Side chains and a strand edge: a nanobody against ribosome-binding factor A

An exposed β-strand offers a binder backbone hydrogen bonds, but reaching them means fitting among the side chains on either side. At this site on ribosome-binding factor A, from the Parcubacteria group, the strand lies beside a helix, and greasy residues mingle with charged ones. A binder has to cover the greasy surface without leaving the charges cut off from both water and partners.

The target sequence is: MPHTDRRTKVAMLLKELAATFIQQEANANPLITVTNVNISPDLSQATIFFTTIPDGREGDALIFLKRNATNLRNYLKKKMRIKAIPHLEFMVDAGERHRQHMDELVHEIEEKKKE

The starting nanobody is: EVQLLESGGGEVQPGGSLRLSCAASGFTFSSYHMSWYRQAPGKQREWVSTIFSSGSTLYAESVKGRFTISRDNAKNTLYLQMSSLRAEDTAVYYCAAETYVGLSLPRGYETKDAYWGQGTLVTVKP

All structures and outcomes here are computed rather than measured, so read every binding effect as a prediction. Numbering runs sequentially along each chain, without an antibody scheme.

At the start, the binder's CDR3 loop pairs its backbone with target Leu88, Phe90, Val92 and Ala94. CDR2 sits against the helix around target Glu58 and Leu62, and CDR1 reaches target His98. Each round mutates the parent, meaning the best binder so far, and is judged against it.

Round 1. Carrying Y100R+S104N in CDR3, the binder is predicted to attach far less firmly. In the parent, Tyr100 rests on target Phe49, Met91 and Asp93, while Ser104 only grazes target Leu88 and Glu89. The variant has no reliable modelled pose, and this pair alone cannot tell us which mutation is responsible.

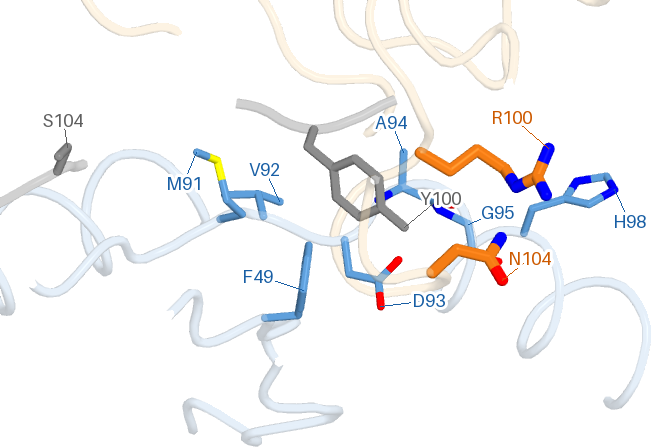
Y100R+S104N on the parent's pose near target Phe49, Met91 and Asp93, with old side chains gray, new ones orange and target residues blue. In every panel, a dashed line is a polar contact in that particular model; the description keeps to bonds found in a majority of the models.

Round 2. Against the parent, F52N in CDR2 comes out far worse in predicted binding. The binder's Phe52 lies against target Glu58, Leu62 and Val92. Small, polar asparagine probably cannot replace that broad nonpolar face, and no convincing complex emerges.

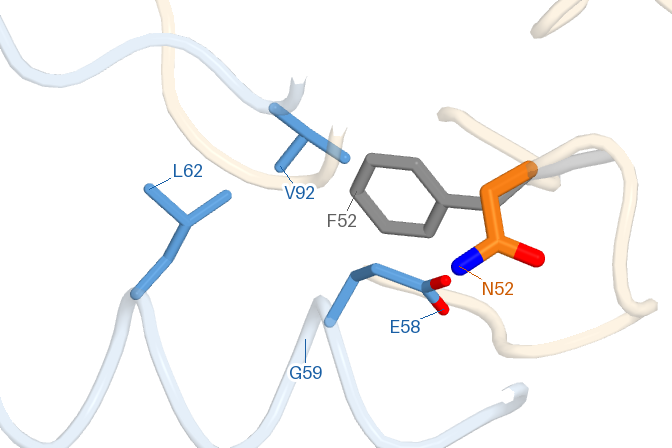
F52N on the parent's pose, with target Glu58, Leu62 and Val92.

Round 3. The S31H variant is expected to bind much worse. The parent's Ser31, in CDR1, hydrogen bonds to target His98. A histidine ring may be too bulky for that spacing, though there is no dependable pose to check this against.

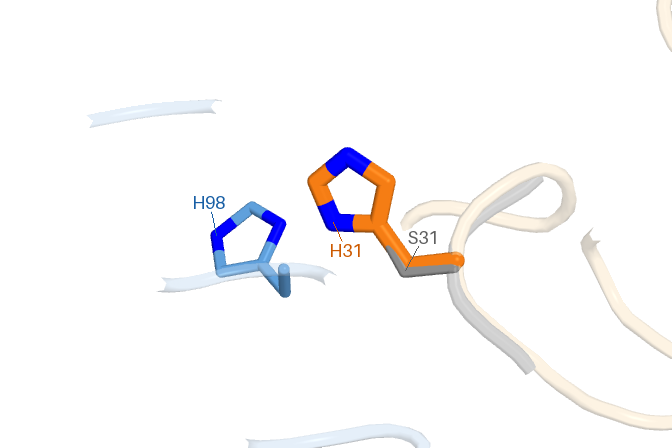
S31H on the parent's pose, beside target His98.

Round 4. With S53T+L103V, the binder is predicted to bind far more readily, and this becomes the parent. In CDR2, position 53 trades a hydrogen bond to target Arg97 for packing against target Ala94. In CDR3, position 103 keeps its backbone bond to target Phe90 and its contact with Lys66, while its side chain shifts from target Leu65 and Phe90 to Leu62. Both new residues branch at the β-carbon, which may steady the loops, but their contributions cannot be separated.

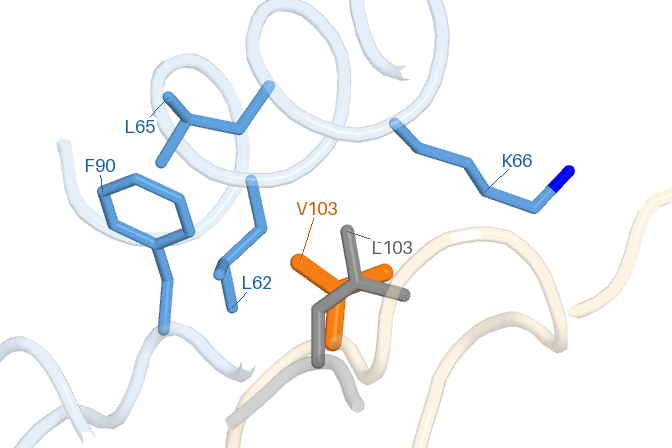
L103V among target Leu62, Leu65, Lys66 and Phe90.

Round 5. When V103I+Y109F is introduced into the parent, predicted binding declines. Binder Ile103 keeps valine's contacts and adds target Leu65. Further along CDR3, Phe109 loses the hold that tyrosine had on target Leu62 and Lys66. That loss is a plausible cause, but so is the extra bulk at binder position 103.

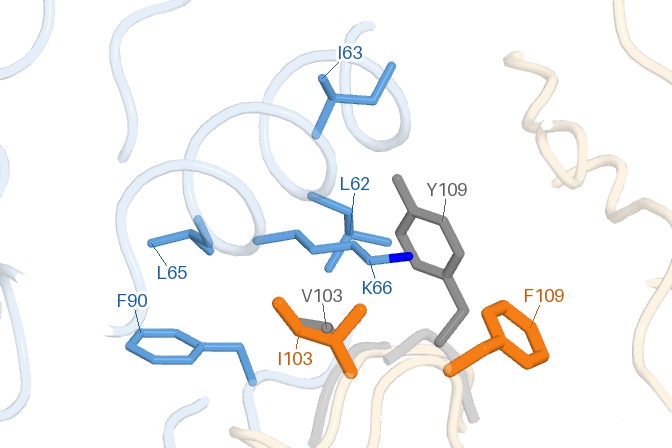
V103I+Y109F with target Leu62, Leu65, Lys66 and Phe90.

Round 6. Incorporating V101Y is predicted to reduce affinity sharply. Binder Val101 pairs its backbone with target Val92, and the variant finds no trustworthy pose. Valine favors an extended strand, so a large aromatic replacement may disturb that pairing.

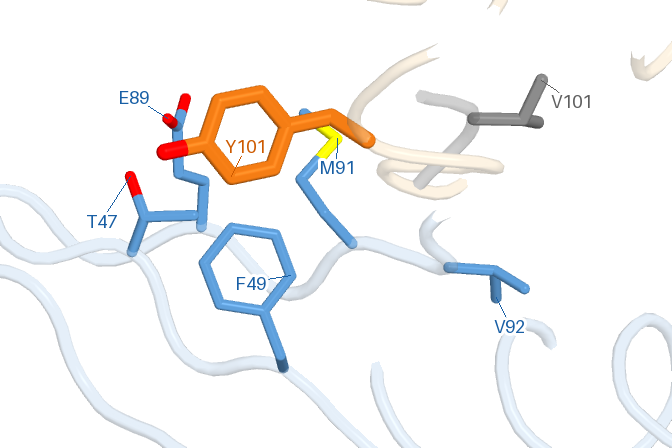
V101Y on the parent's pose, near target Phe49, Met91 and Val92.

Round 7. Carrying G102W, the binder is expected to attach much less firmly. Its Gly102 only brushes target Leu62, Phe90 and Met91, but it sits between two CDR3 residues that bond to the target strand. Tryptophan probably cannot fit while those bonds hold, and the model settles on no clear pose.

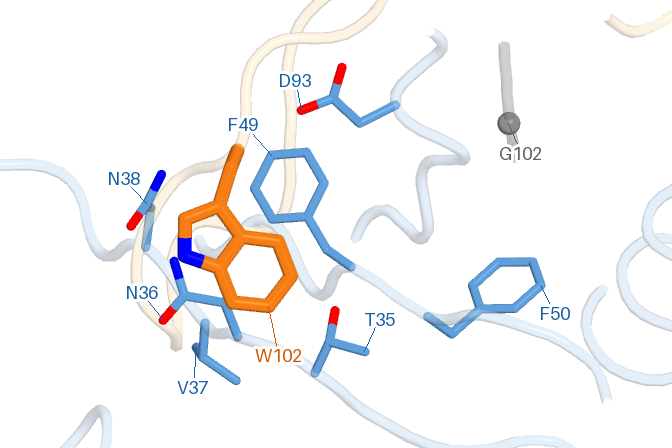
G102W on the parent's pose, with target Asn36, Val37, Asn38 and Phe49.

Round 8. Compared with the parent, T99S+L105K is computed to be far worse. Binder Thr99 and Leu105 make backbone bonds to target Ala94 and Leu88, at opposite ends of the paired stretch, and the leucine also nestles against target Ala69 and Phe90. A charge in that nonpolar spot could be costly, as could losing threonine's branch. No reliable pose is available to distinguish them.

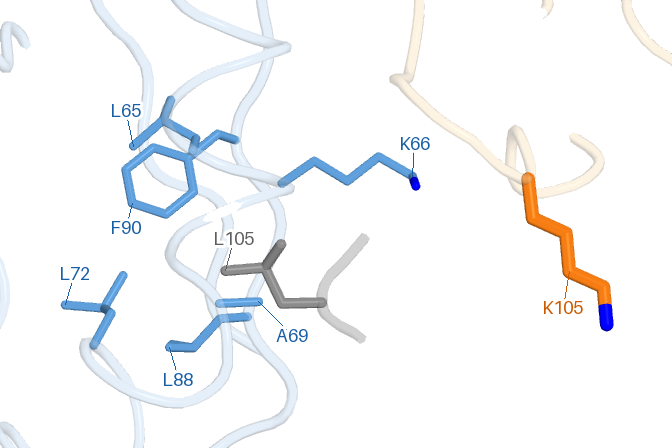
L105K on the parent's pose, among target Ala69, Leu72, Leu88 and Phe90.

Round 9. The Y100F+Y109F variant binds much worse, according to the prediction. The parent's Tyr100 contacts target Phe49, Met91 and Asp93, and its Tyr109 contacts target Leu62 and Lys66. Only two hydroxyls are removed, yet the pose becomes uncertain. Polar tips may suit these partly charged surroundings, although neither mutation is isolated here.

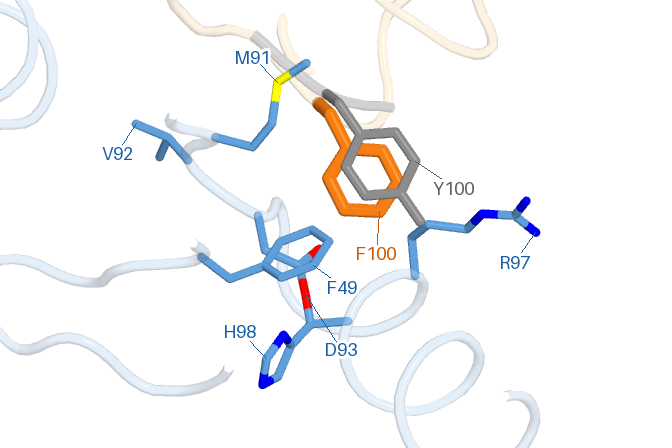
Y100F with target Phe49, Met91 and Asp93.

Round 10. With S54D, the binder is predicted to bind far less readily. Its Ser54, in CDR2, hydrogen bonds to target Glu58. Aspartate replaces that donor with a negative charge beside another, which likely explains why no credible pose appears.

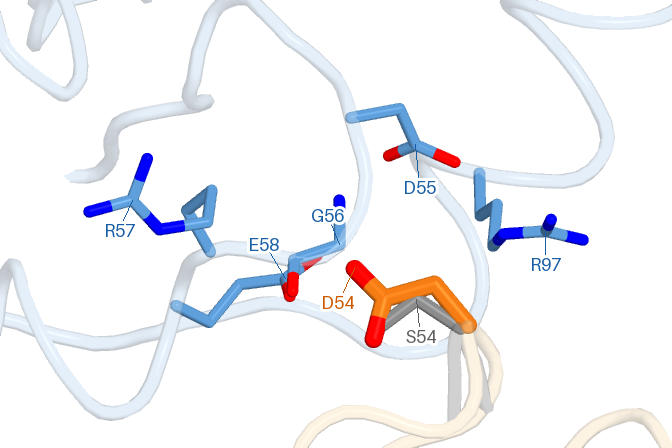
S54D on the parent's pose, near target Asp55, Glu58 and Arg97.

Round 11. When L105H enters the parent, modelled binding declines steeply, leaving no well-defined complex. This time binder Leu105 changes alone. A flat, polar histidine seems a poor substitute for its aliphatic contact with target Ala69 and Phe90.

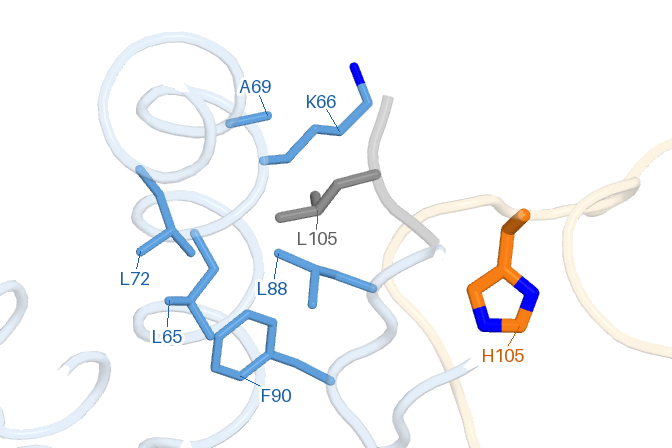
L105H on the parent's pose, among target Ala69, Leu72, Leu88 and Phe90.

Round 12. Incorporating E110I is predicted to boost affinity, and the mutation is carried forward. Binder Glu110, in CDR3, touches target Met91 but sits close to the like charge of target Glu89. Isoleucine packs against both, probably relieving the repulsion while supplying useful nonpolar surface.

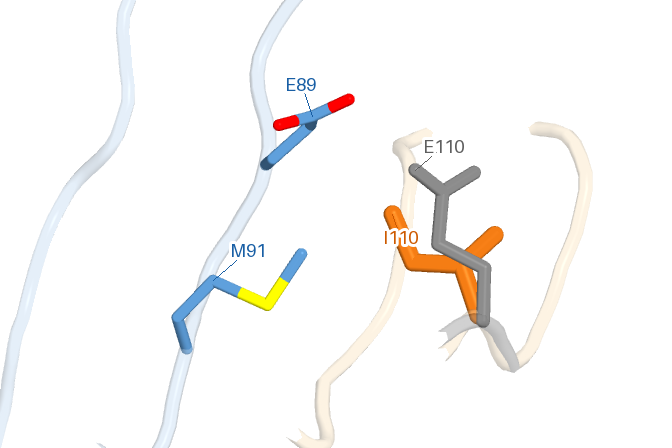
E110I beside target Glu89 and Met91.

Round 13. Carrying P106T, the binder is expected to attach more firmly, and it becomes the parent. Its Pro106 has no lasting contact with the target, whereas threonine leans on target Arg73. Over in CDR2, Ser54 also gains contact with target Arg97. The benefit may come from this added packing or from releasing proline's constraint on CDR3.

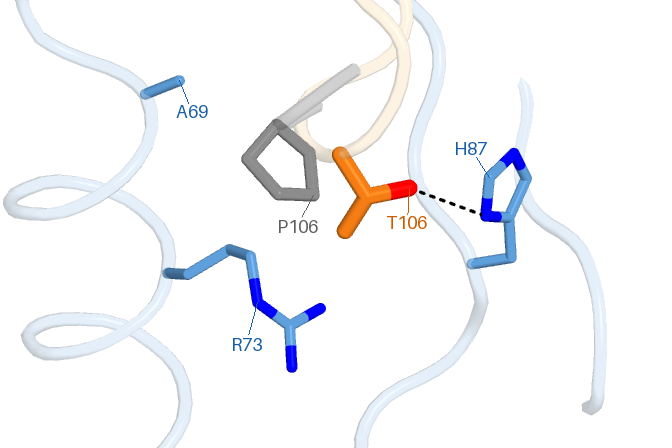
P106T with target Ala69, Arg73 and His87.

Round 14. Set against the parent, S54G is far worse in computed binding. Glycine gives up serine's hydrogen bond to target Glu58 and its packing on Arg97, and merely skims target Gly56 and Glu58. Binder Phe52 gains contact with target Gly59, but binder His33 loses its hydrogen bonds to the backbone of target Val92 and Ala94, along with its packing on Ala94. The serine appears to help seat CDR1 as well as its own loop.

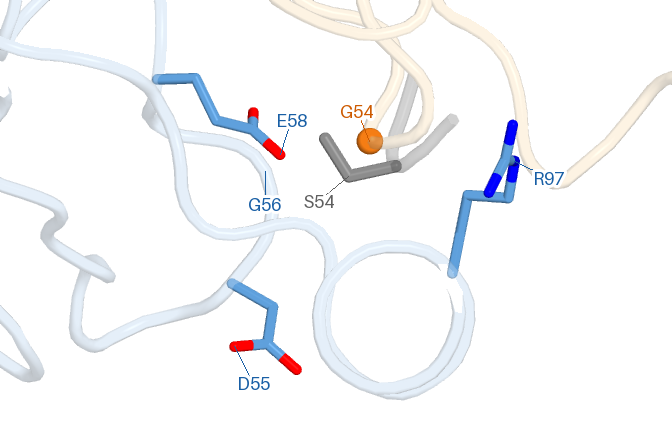
S54G near target Gly56, Glu58 and Arg97.

Round 15. The G102W variant of the current parent is predicted to bind much worse, again without a dependable pose. Binder Gly102 still lies lightly against target Leu62, Phe90 and Met91. The intervening CDR3 mutations seem to have opened no room for tryptophan.

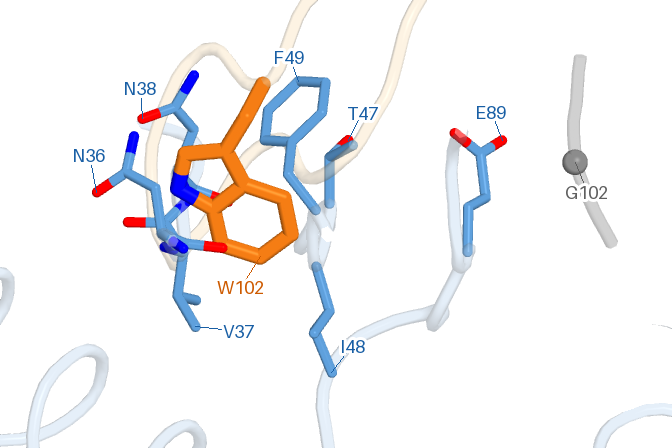
G102W on the parent's pose, with target Asn38, Thr47, Phe49 and Glu89.

Round 16. With V101L, the binder is expected to bind far less readily, and its placement is uncertain. Leucine could in principle make valine's backbone bond to target Val92, so the contacts alone do not explain this. Leucine and tyrosine are both larger than valine and lack its β-branch, which suggests that shape matters here.

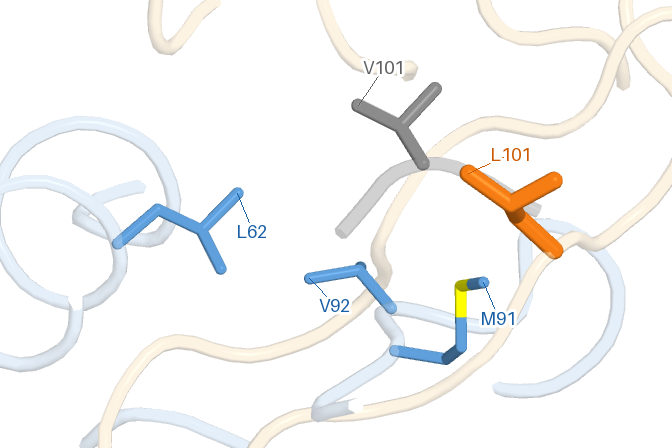
V101L on the parent's pose, near target Leu62, Met91 and Val92.

Round 17. When Y100R alone is introduced, predicted binding holds about steady, and the parent is kept. Binder Arg100 retains tyrosine's contacts with target Phe49 and Asp93, adding packing on Met91 and a salt bridge to Asp93. Losses elsewhere may offset this: binder Thr53 leaves target Ala94, and binder Lys112 loses its salt bridge to target Glu89. The result casts suspicion on S104N in round 1, though the parent has changed since then.

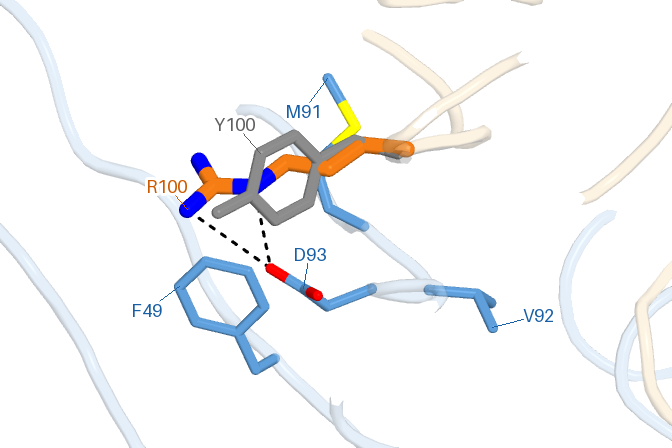
Y100R with target Phe49, Met91, Val92 and Asp93.

The best design carries S53T+L103V+P106T+E110I. It has a confidently modelled interface and is predicted to bind far better than the start.

Its sequence is: EVQLLESGGGEVQPGGSLRLSCAASGFTFSSYHMSWYRQAPGKQREWVSTIFTSGSTLYAESVKGRFTISRDNAKNTLYLQMSSLRAEDTAVYYCAAETYVGVSLTRGYITKDAYWGQGTLVTVKP

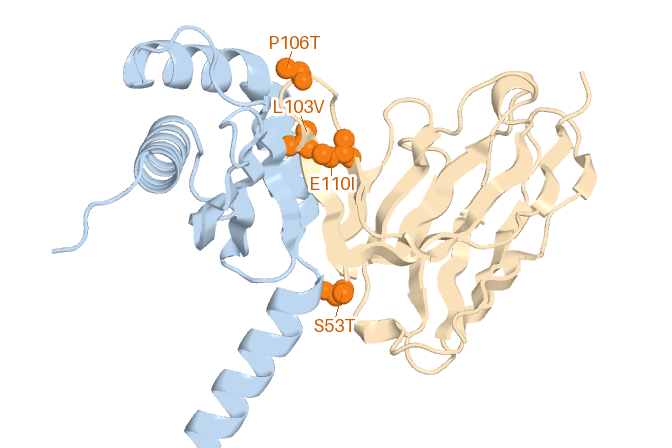
The whole final complex, with the target pale blue, the binder pale orange and side chains that differ from the start as orange spheres.

For this target, the predictions favor a CDR3 whose positions 99, 101, 103 and 105 pair with the backbone of target Ala94, Val92, Phe90 and Leu88. The middle of that binder stretch does best compact, with Val101, Gly102 and Val103, followed by an aliphatic Leu105 against target Ala69, Leu72 and Phe90. Binder Thr106 adds contact with target Arg73, and uncharged Ile110 suits target Glu89 and Met91. Binder position 100 accepts tyrosine or arginine, both large with polar tips, while Tyr109 looks worth keeping, though it is only ever changed in pairs.

In CDR2, the predictions favor aromatic Phe52 over target Leu62 and Val92, and a small hydrogen-bond donor, Ser54, facing target Glu58. Binder Thr53 is favored jointly with Val103. The binder changes they argue against are extra bulk at 31, 101 or 102, polar replacements at 52 or 105, loss of the hydroxyl at 54, and acidic side chains next to target Glu58 or Glu89.